# A minibinder against the loops of PyrR

A phenylalanine in a loop of the target sits at the centre of this site, with side chains from two binder helices gathered around it. The target is the bifunctional protein PyrR from Bacteroidota, and the binder is a 64-residue miniprotein. All structures and outcomes described here are computed predictions, and none has been checked by experiment.

Target sequence: MKTLLSSTHMNITLQRLAHQLVENHLSFADTVLIGIQPRGIYLSDRIARLVKKISGNNNINYGLLDITFYRDDVHTTNIQVPSHTDISFSIEDKNVILIDDVLYTGRTIRSAMDALIDFGRPKKVELLTLIDRRFSRELPVQPDYVGYSVDTILTQKVKVYWDEKDGKDEVVLIEKNTEIK

Starting binder: QLAMTEEGFSRLAKRIIKATEYAKENDPKRFEFMKAYSRRFLEQTKDKYGDNPFYQELYALVYQ

The predicted pose of the binder on its target:
């Protein structure tokens, strides 16, 4: 098990990502944030709070998107538990920032893009991820905002720990033969 | 409440119907979960989409 981001480094990285968004979107007048359920919302909650503080706009539109019914494998596992979608604002002609914690194959992002179409036609969609597992794509998906890039092999996993869920902020690289739940 | 297009709501409702019917035929525990999920979905979407035919189809499936 190898630490990719310590708690301190992770916090600095989140601050940088939030400032990058504010630099590009200023007051977020035409920009909305959407966190991808279930794991991306710990990142999107943090980013939403930070951009509200940095921009001075507490009314930034922030929603949560469940993609369960848009996955290619929705019928192949008995354990997929849908989360709650919470998007009460229009995305029509808006800049949409999709937020997920780890970008790997790109299949989650494809499902999220399919789901977005059901809410309107955005002007532009940008992708923010904490961890980019480079060279692992199965689809032509690139992030616009990246916390940390890592090159991994098939025997490795990236795990993001969140204080809100796991009692600590940390990102680790794990070998498949290591016991982790 | 959700801010979907009418066509977008229809597409999502159809996906939920298919998943619920699959569970009904193949996984009784998941079917009970899908009923509870679908009932919450219907409650959240009733005011705006209650007249949609796929809303009504899902309603019949999970409320009998």
């Amino acid at each position: 098990m190898k630490t990719l981001l310590s708690s301190t480094h992770m916090n600095i990285t989140l601050q940088r990502l939030a400032h990058q968004l504010v630099e590009n979107h200023l007051s977020f007048a035409d920009t909305v944030l959407i966190g991808i359920q279930p794991r991306g919302i710990y990142l999107s909650d943090r980013i939403a709070r930070l951009v509200k503080k940095i921009s001075g706009n507490n009314n930034i539109n922030y929603g949560l998107l469940d993609i369960t019914f848009y996955r290619d494998d929705v019928h192949t596992t008995n354990i997929q538990v849908p989360s709650h979608t919470d998007i009460s604002f229009s995305i029509e002609d808006k800049n949409v920032i999709l937020i997920d914690d780890v970008l790997y194959t790109g299949r989650t992002i494809r499902s999220a893009m399919d789901a977005l179409i059901d809410f309107g036609r955005p002007k532009k969609v940008e992708l923010l991820t904490l961890i980019d597992r480079r060279f692992s794509r199965e689809l032509p998906v690139q992030p616009d905002y990246v916390g940390y890039s890592v090159d991994t092999i098939l025997t490795q996993k990236v795990k993001v720990y969140w204080d809100e869920k796991d009692g600590k902020d940390e990102v680790v690289l794990i070998e498949k033969n290591t016991e982790i739940k | 409440q959700l801010a979907m297009t009418e066509e977008g709501f229809s597409r999502l409702a159809k996906r939920i119907i298919k998943a619920t019917e699959y569970a009904k035929e193949n996984d009784p525990k998941r079917f009970e979960f899908m009923k509870a999920y679908s009932r919450r979905f219907l409650e959240q979407t009733k005011d705006k989409y209650g007249d949609n035919p796929f809303y009504q189809e899902l309603y019949a499936l999970v409320y009998q």

That phenylalanine is target Phe69. It is surrounded by Leu12, Arg15, Ile16 and Ala19 from the binder's first helix and by Met34 and Tyr37 from its second. The second helix also lies along target residues Gln80 to Pro82. The binder's N-terminal loop makes main-chain hydrogen bonds from Ala3 to target Ile87 and from Thr5 to target Asp118, a helical residue that also forms a salt bridge with binder Arg11.

Each mutant is made from the best design so far, the parent sequence, and is compared with it.

## The N-terminal loop and the salt bridge

R11K, in the binder's first helix, is predicted to weaken binding. Lysine keeps the salt bridge to target Asp118 and rests against that residue, while binder Met4 loses its contact with it. Since the charge is unchanged, the difference may lie in geometry: arginine's broad guanidinium group can engage a carboxylate in ways that a single amine cannot. Arg11 stays.

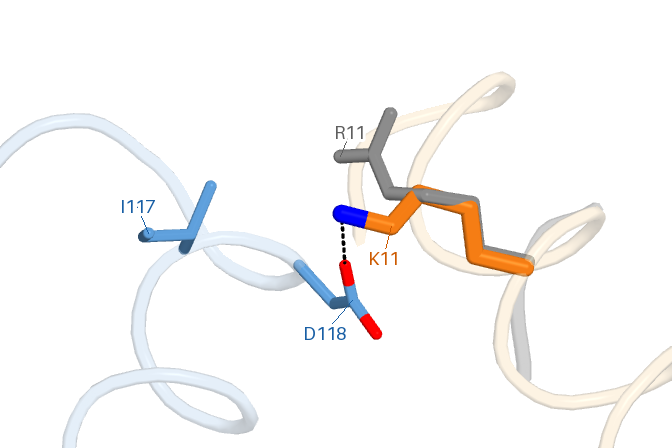
R11K beside target Ile117 and Asp118, with the old side chain in gray, the new one in orange and the target's residues in blue. Throughout, dashed lines are the polar contacts of just the one model drawn; the text goes by what most predictions agree on, which may be fewer bonds.

L2Y, in the N-terminal loop, scores about level with the parent sequence. Tyrosine lies against target Thr85 and Phe119 just as leucine does, and neighbouring binder Gln1 picks up hydrogen bonds to target Asp86 and Ile87, along with contact to Ser88. There seems to be room for a ring here, but the added interactions bring no clear benefit, and the replacement is not kept.

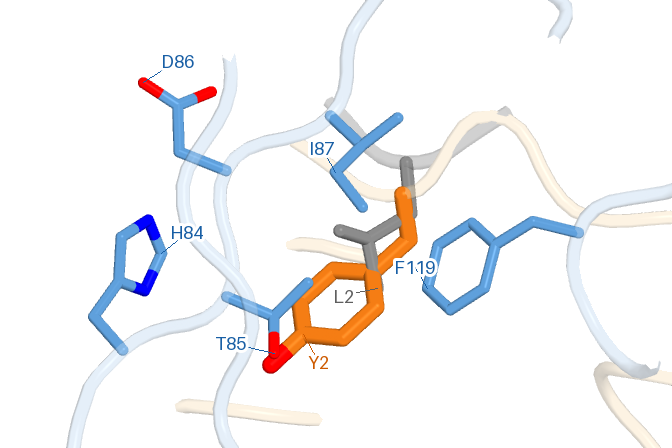
L2Y with target His84 to Ile87 and Phe119.

Combining L2R with R11F is predicted to destabilize the complex severely. The mutant cannot be placed reliably on the target, so there are no new contacts to read. Phenylalanine cannot form the salt bridge to target Asp118, and arginine brings a charge to where leucine meets target Phe119. Either could be costly, and the pair does not separate them.

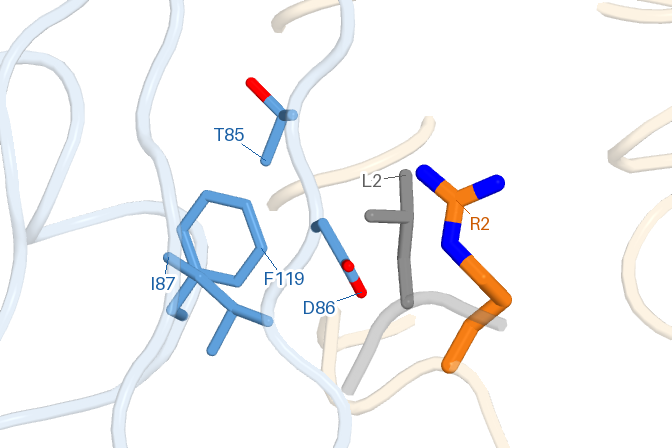
L2R with target Thr85, Asp86, Ile87 and Phe119.

The mutant carrying A3L in the loop and L12Y in the first helix scores far below the parent sequence. Leu3 retains the main-chain bond to target Ile87 and the contacts with Ser88 and Phe89, and extends to Ser90. Tyr12 meets target Phe69 and Tyr70, as leucine does. These contacts do not explain the drop. A rigid ring with a polar tip may fit poorly at position 12, but neither replacement is tested alone.

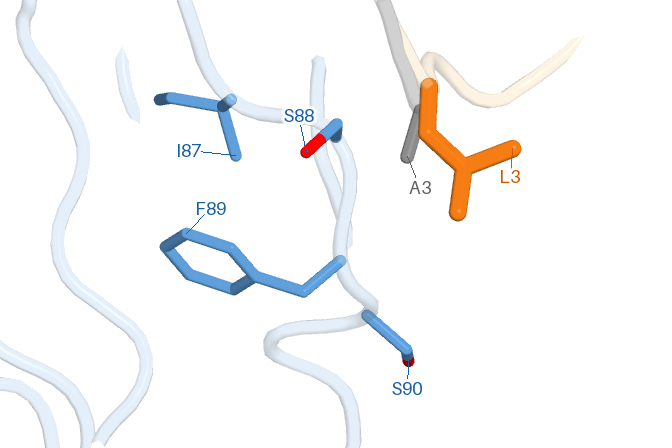
A3L alongside target Ile87, Ser88, Phe89 and Ser90.

## The second helix and the loop around target Pro82

F33W, in the binder's second helix, is predicted to strengthen binding. Phenylalanine covers target Val81 and Pro82, whereas the larger indole spreads across Ile79 and Gln80 as well. Binder Tyr22 and Arg30 also gain hydrogen bonds to the main chain of target His75 and Thr76, respectively. A broad, flat ring plausibly suits this largely nonpolar stretch of loop because it buries more of it. The F33W mutant becomes the parent sequence.

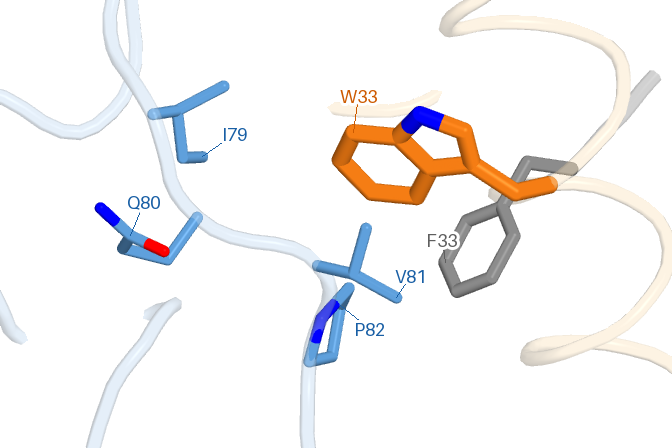
F33W with target Ile79, Gln80, Val81 and Pro82.

Further along the same helix, Y37M with Q44E underperforms in silico. Methionine still reaches target Phe69 and Pro82. Position 44 remains peripheral, grazing target His84 and Thr85 as glutamine and only His84 as glutamate, and binder Leu2 loses contact with target Phe119. A flexible methionine may fill the space between a phenyl ring and a proline less well than tyrosine does, although the new charge could also contribute.

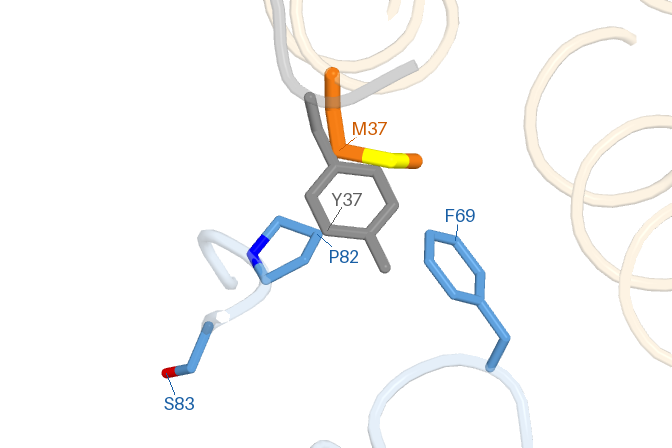
Y37M with target Phe69, Pro82 and Ser83.

Q1L together with W33L scores below the parent sequence. Residue 1 only brushes the target in either form. Leu33 makes glancing contact with target Ile79 and Val81, where tryptophan covers the whole run from Ile79 to Pro82. Nearby, binder Lys29 settles against Ile79, Arg30 trades its bond to target Thr76 for bonds to Val74 and Gln80, and Tyr22 loses its bond to target His75. The missing indole is the likelier cause, given how little residue 1 touches.

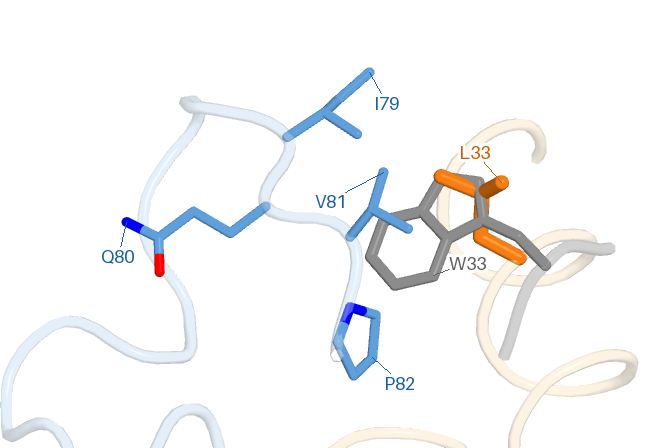
W33L with the target loop from Ile79 to Pro82.

## Both flanks of the site

Back in the N-terminal loop, A3S leaves predicted binding essentially unchanged. Serine keeps the hydrogen bond to target Ile87 and lies against Ser88 and Phe89, as alanine does. Because that bond joins the two main chains, a small change of side chain need not disturb it. The parent sequence keeps its alanine.

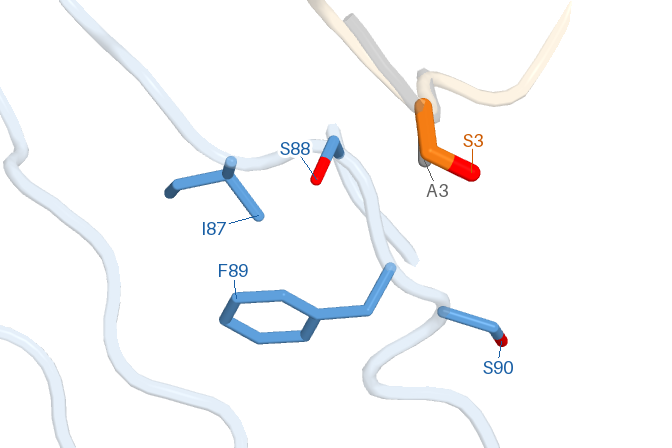
A3S next to target Ile87 to Ser90.

R15M in the first helix, paired with R30W in the second, performs on a par with the parent sequence in silico. Met15 stays against target Phe69 and Tyr70 but lacks arginine's hydrogen bond to the Phe69 backbone. Trp30 rests on target Gln80 and Val81, whereas Arg30 bonds to the backbone of Thr76 and Thr77 and touches Ile79.

Elsewhere, binder Arg11 gains a salt bridge and a hydrogen bond to target Asp114, and Met34 reaches target Pro82. Binder Leu2 and Met4 lose contact with target Phe119 and Asp118, respectively, and Tyr22 loses its bond to target His75. Gains and losses may simply cancel, and neither replacement is carried forward.

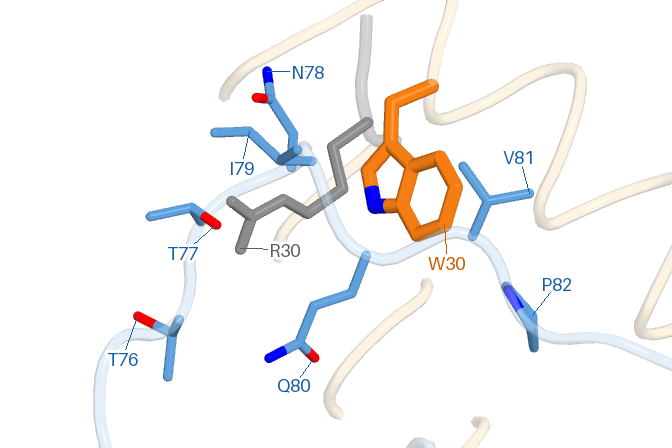
R30W with the target loop from Thr76 to Pro82.

R11K with I16P, both in the first helix, is predicted to weaken binding greatly. No dependable bound arrangement emerges. Lysine at position 11 is already unfavourable alone, but less so, which suggests that proline adds substantial damage. Proline lacks the amide hydrogen that a helix needs, and here it replaces an isoleucine lying directly against target Phe69.

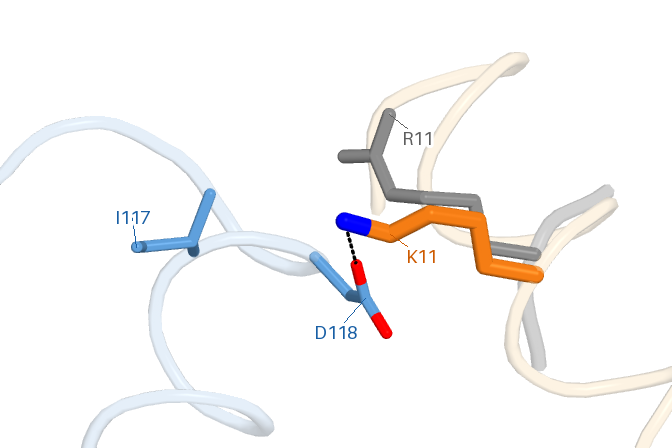
R11K near target Ile117 and Asp118.

The pairing of L2N and W33Y underperforms the parent sequence in silico. Asn2 keeps leucine's contacts with target Thr85 and Phe119 and adds hydrogen bonds to the backbone of Thr85 and Ile87. Tyr33 covers only target Val81 and Pro82, the footprint of the original phenylalanine. Binder Ala3 also loses contact with target Ser88, and Tyr22 its bond to target His75. The result fits a preference for the larger ring at position 33, though a cost from the polar Asn2 cannot be excluded.

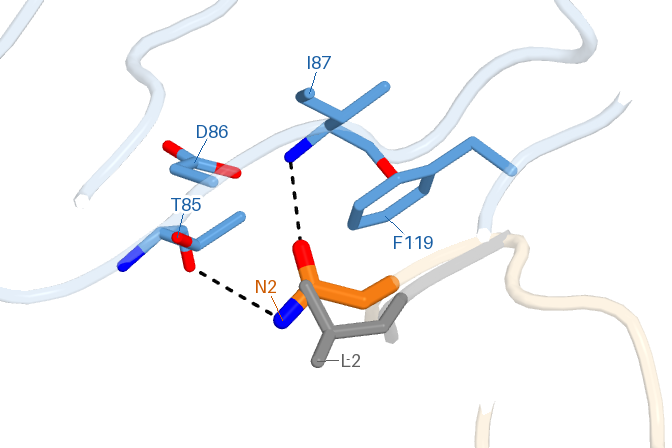
L2N among target Thr85, Asp86, Ile87 and Phe119.

With A3I, the predicted stability of the complex is about the same. Isoleucine preserves the main-chain bond to target Ile87 and the contacts with Ser88 and Phe89, while binder Leu2 slips off target Phe119. The replacement is not kept. Since position 3 accepts both serine and isoleucine, suspicion in the earlier A3L and L12Y mutant falls more on Tyr12, although leucine's different shape leaves some doubt.

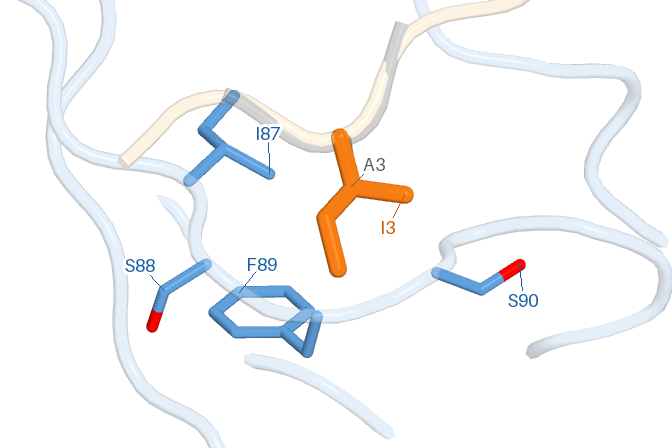
A3I beside target Ile87, Ser88, Phe89 and Ser90.

## Around target Phe69 and His84

I16F with Y37L, one replacement in each of the two helices, scores far below the parent sequence. Both positions keep their partners: Phe16 touches target Phe69, and Leu37 touches Phe69 and Pro82. The losses appear farther away, where binder Leu2 and Met4 part from target Phe119 and Asp118, and Tyr22 no longer bonds to target His75. The same losses accompany the neutral R15M and R30W mutant, so they hardly explain the size of this effect. Exchanging aromatic and aliphatic shapes may spoil the fit around Phe69 even while contact persists.

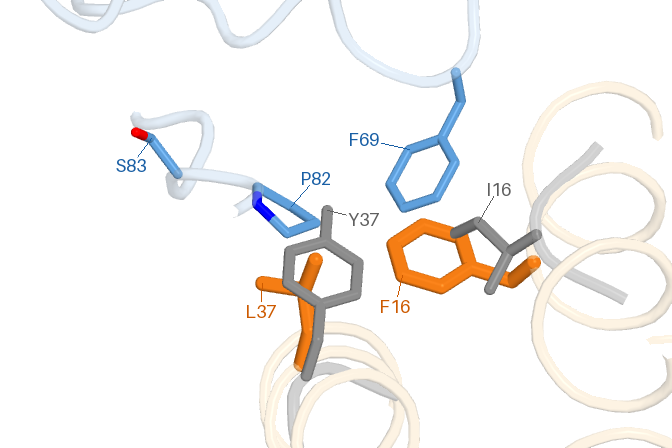
Y37L and I16F with target Phe69, Pro82 and Ser83.

R15E in the first helix, together with R40H in the second, is predicted to stabilize the complex. Glu15 gives up arginine's hydrogen bond to target Phe69 and its close contact with Phe69 and Tyr70, and only skims Phe69, Val74 and His75. His40 lies against target His84 and hydrogen-bonds to it, whereas Arg40 has no consistent partner on the target. Binder Tyr22 loses its hold on target His75, and Arg30 its bond to target Thr76.

The new histidine pairing is an attractive explanation, but the two replacements also make the binder less positive, and neither can be credited alone. Both join Trp33 in the parent sequence.

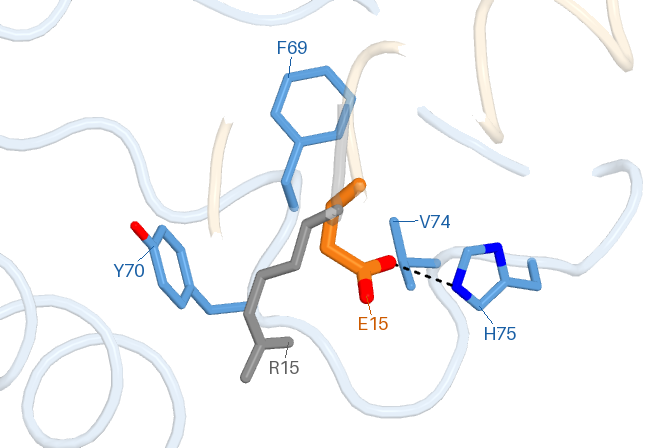
R15E with target Phe69, Tyr70, Val74 and His75.

## The first helix opposite target Asp118

G8E, early in the binder's first helix, is predicted to weaken binding sharply. Gly8 lies just within reach of target Asp118, and the mutant yields no trustworthy placement. Glutamate probably crowds a close approach between the chains while setting a negative charge beside the aspartate that binder Thr5 and Arg11 engage. Glycine stays.

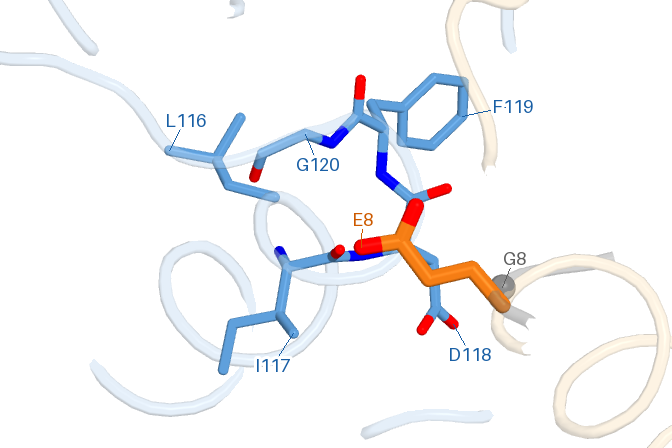
G8E laid onto the pose of the parent sequence, with target Leu116 to Gly120.

## The interface as a whole

The best design carries R15E, F33W and R40H. It outperforms the starting binder in silico, and its interface is modelled with confidence.

Final binder: QLAMTEEGFSRLAKEIIKATEYAKENDPKRFEWMKAYSRHFLEQTKDKYGDNPFYQELYALVYQ

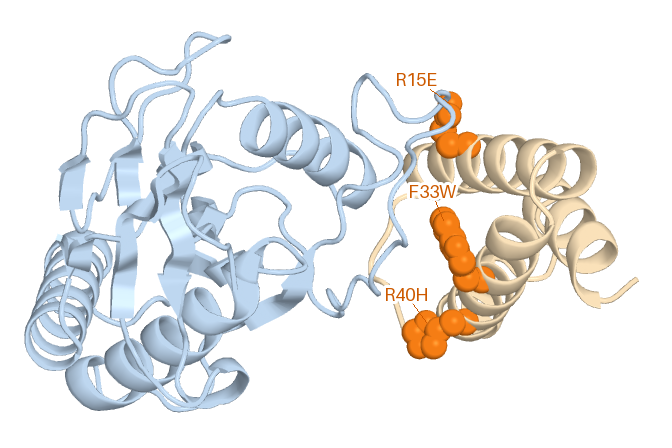
The whole final complex, with the target in pale blue, the binder in pale orange and the side chains from R15E, F33W and R40H as orange spheres.

The predictions favor a binder that surrounds target Phe69 with nonpolar side chains: aliphatic Leu12 and Ile16, Met34, and an aromatic Tyr37 that also reaches target Pro82. The clearest gain comes from tryptophan at binder position 33, spanning target Ile79 to Pro82. Histidine at position 40, facing target His84, is favored in combination with glutamate at 15. On the other flank, main-chain hydrogen bonds from binder residues 3 and 5 hold the N-terminal loop, and arginine is preferred to lysine at position 11 opposite target Asp118. Position 2 accepts leucine or tyrosine, and position 3 alanine, serine or isoleucine.

The predictions argue against glutamate in place of binder Gly8. On the less direct evidence of paired replacements, they also discourage a smaller side chain at 33, loss of the positive charge at 11, proline in the first helix, aromatic rings at 12 or 16, and removal of the ring at 37.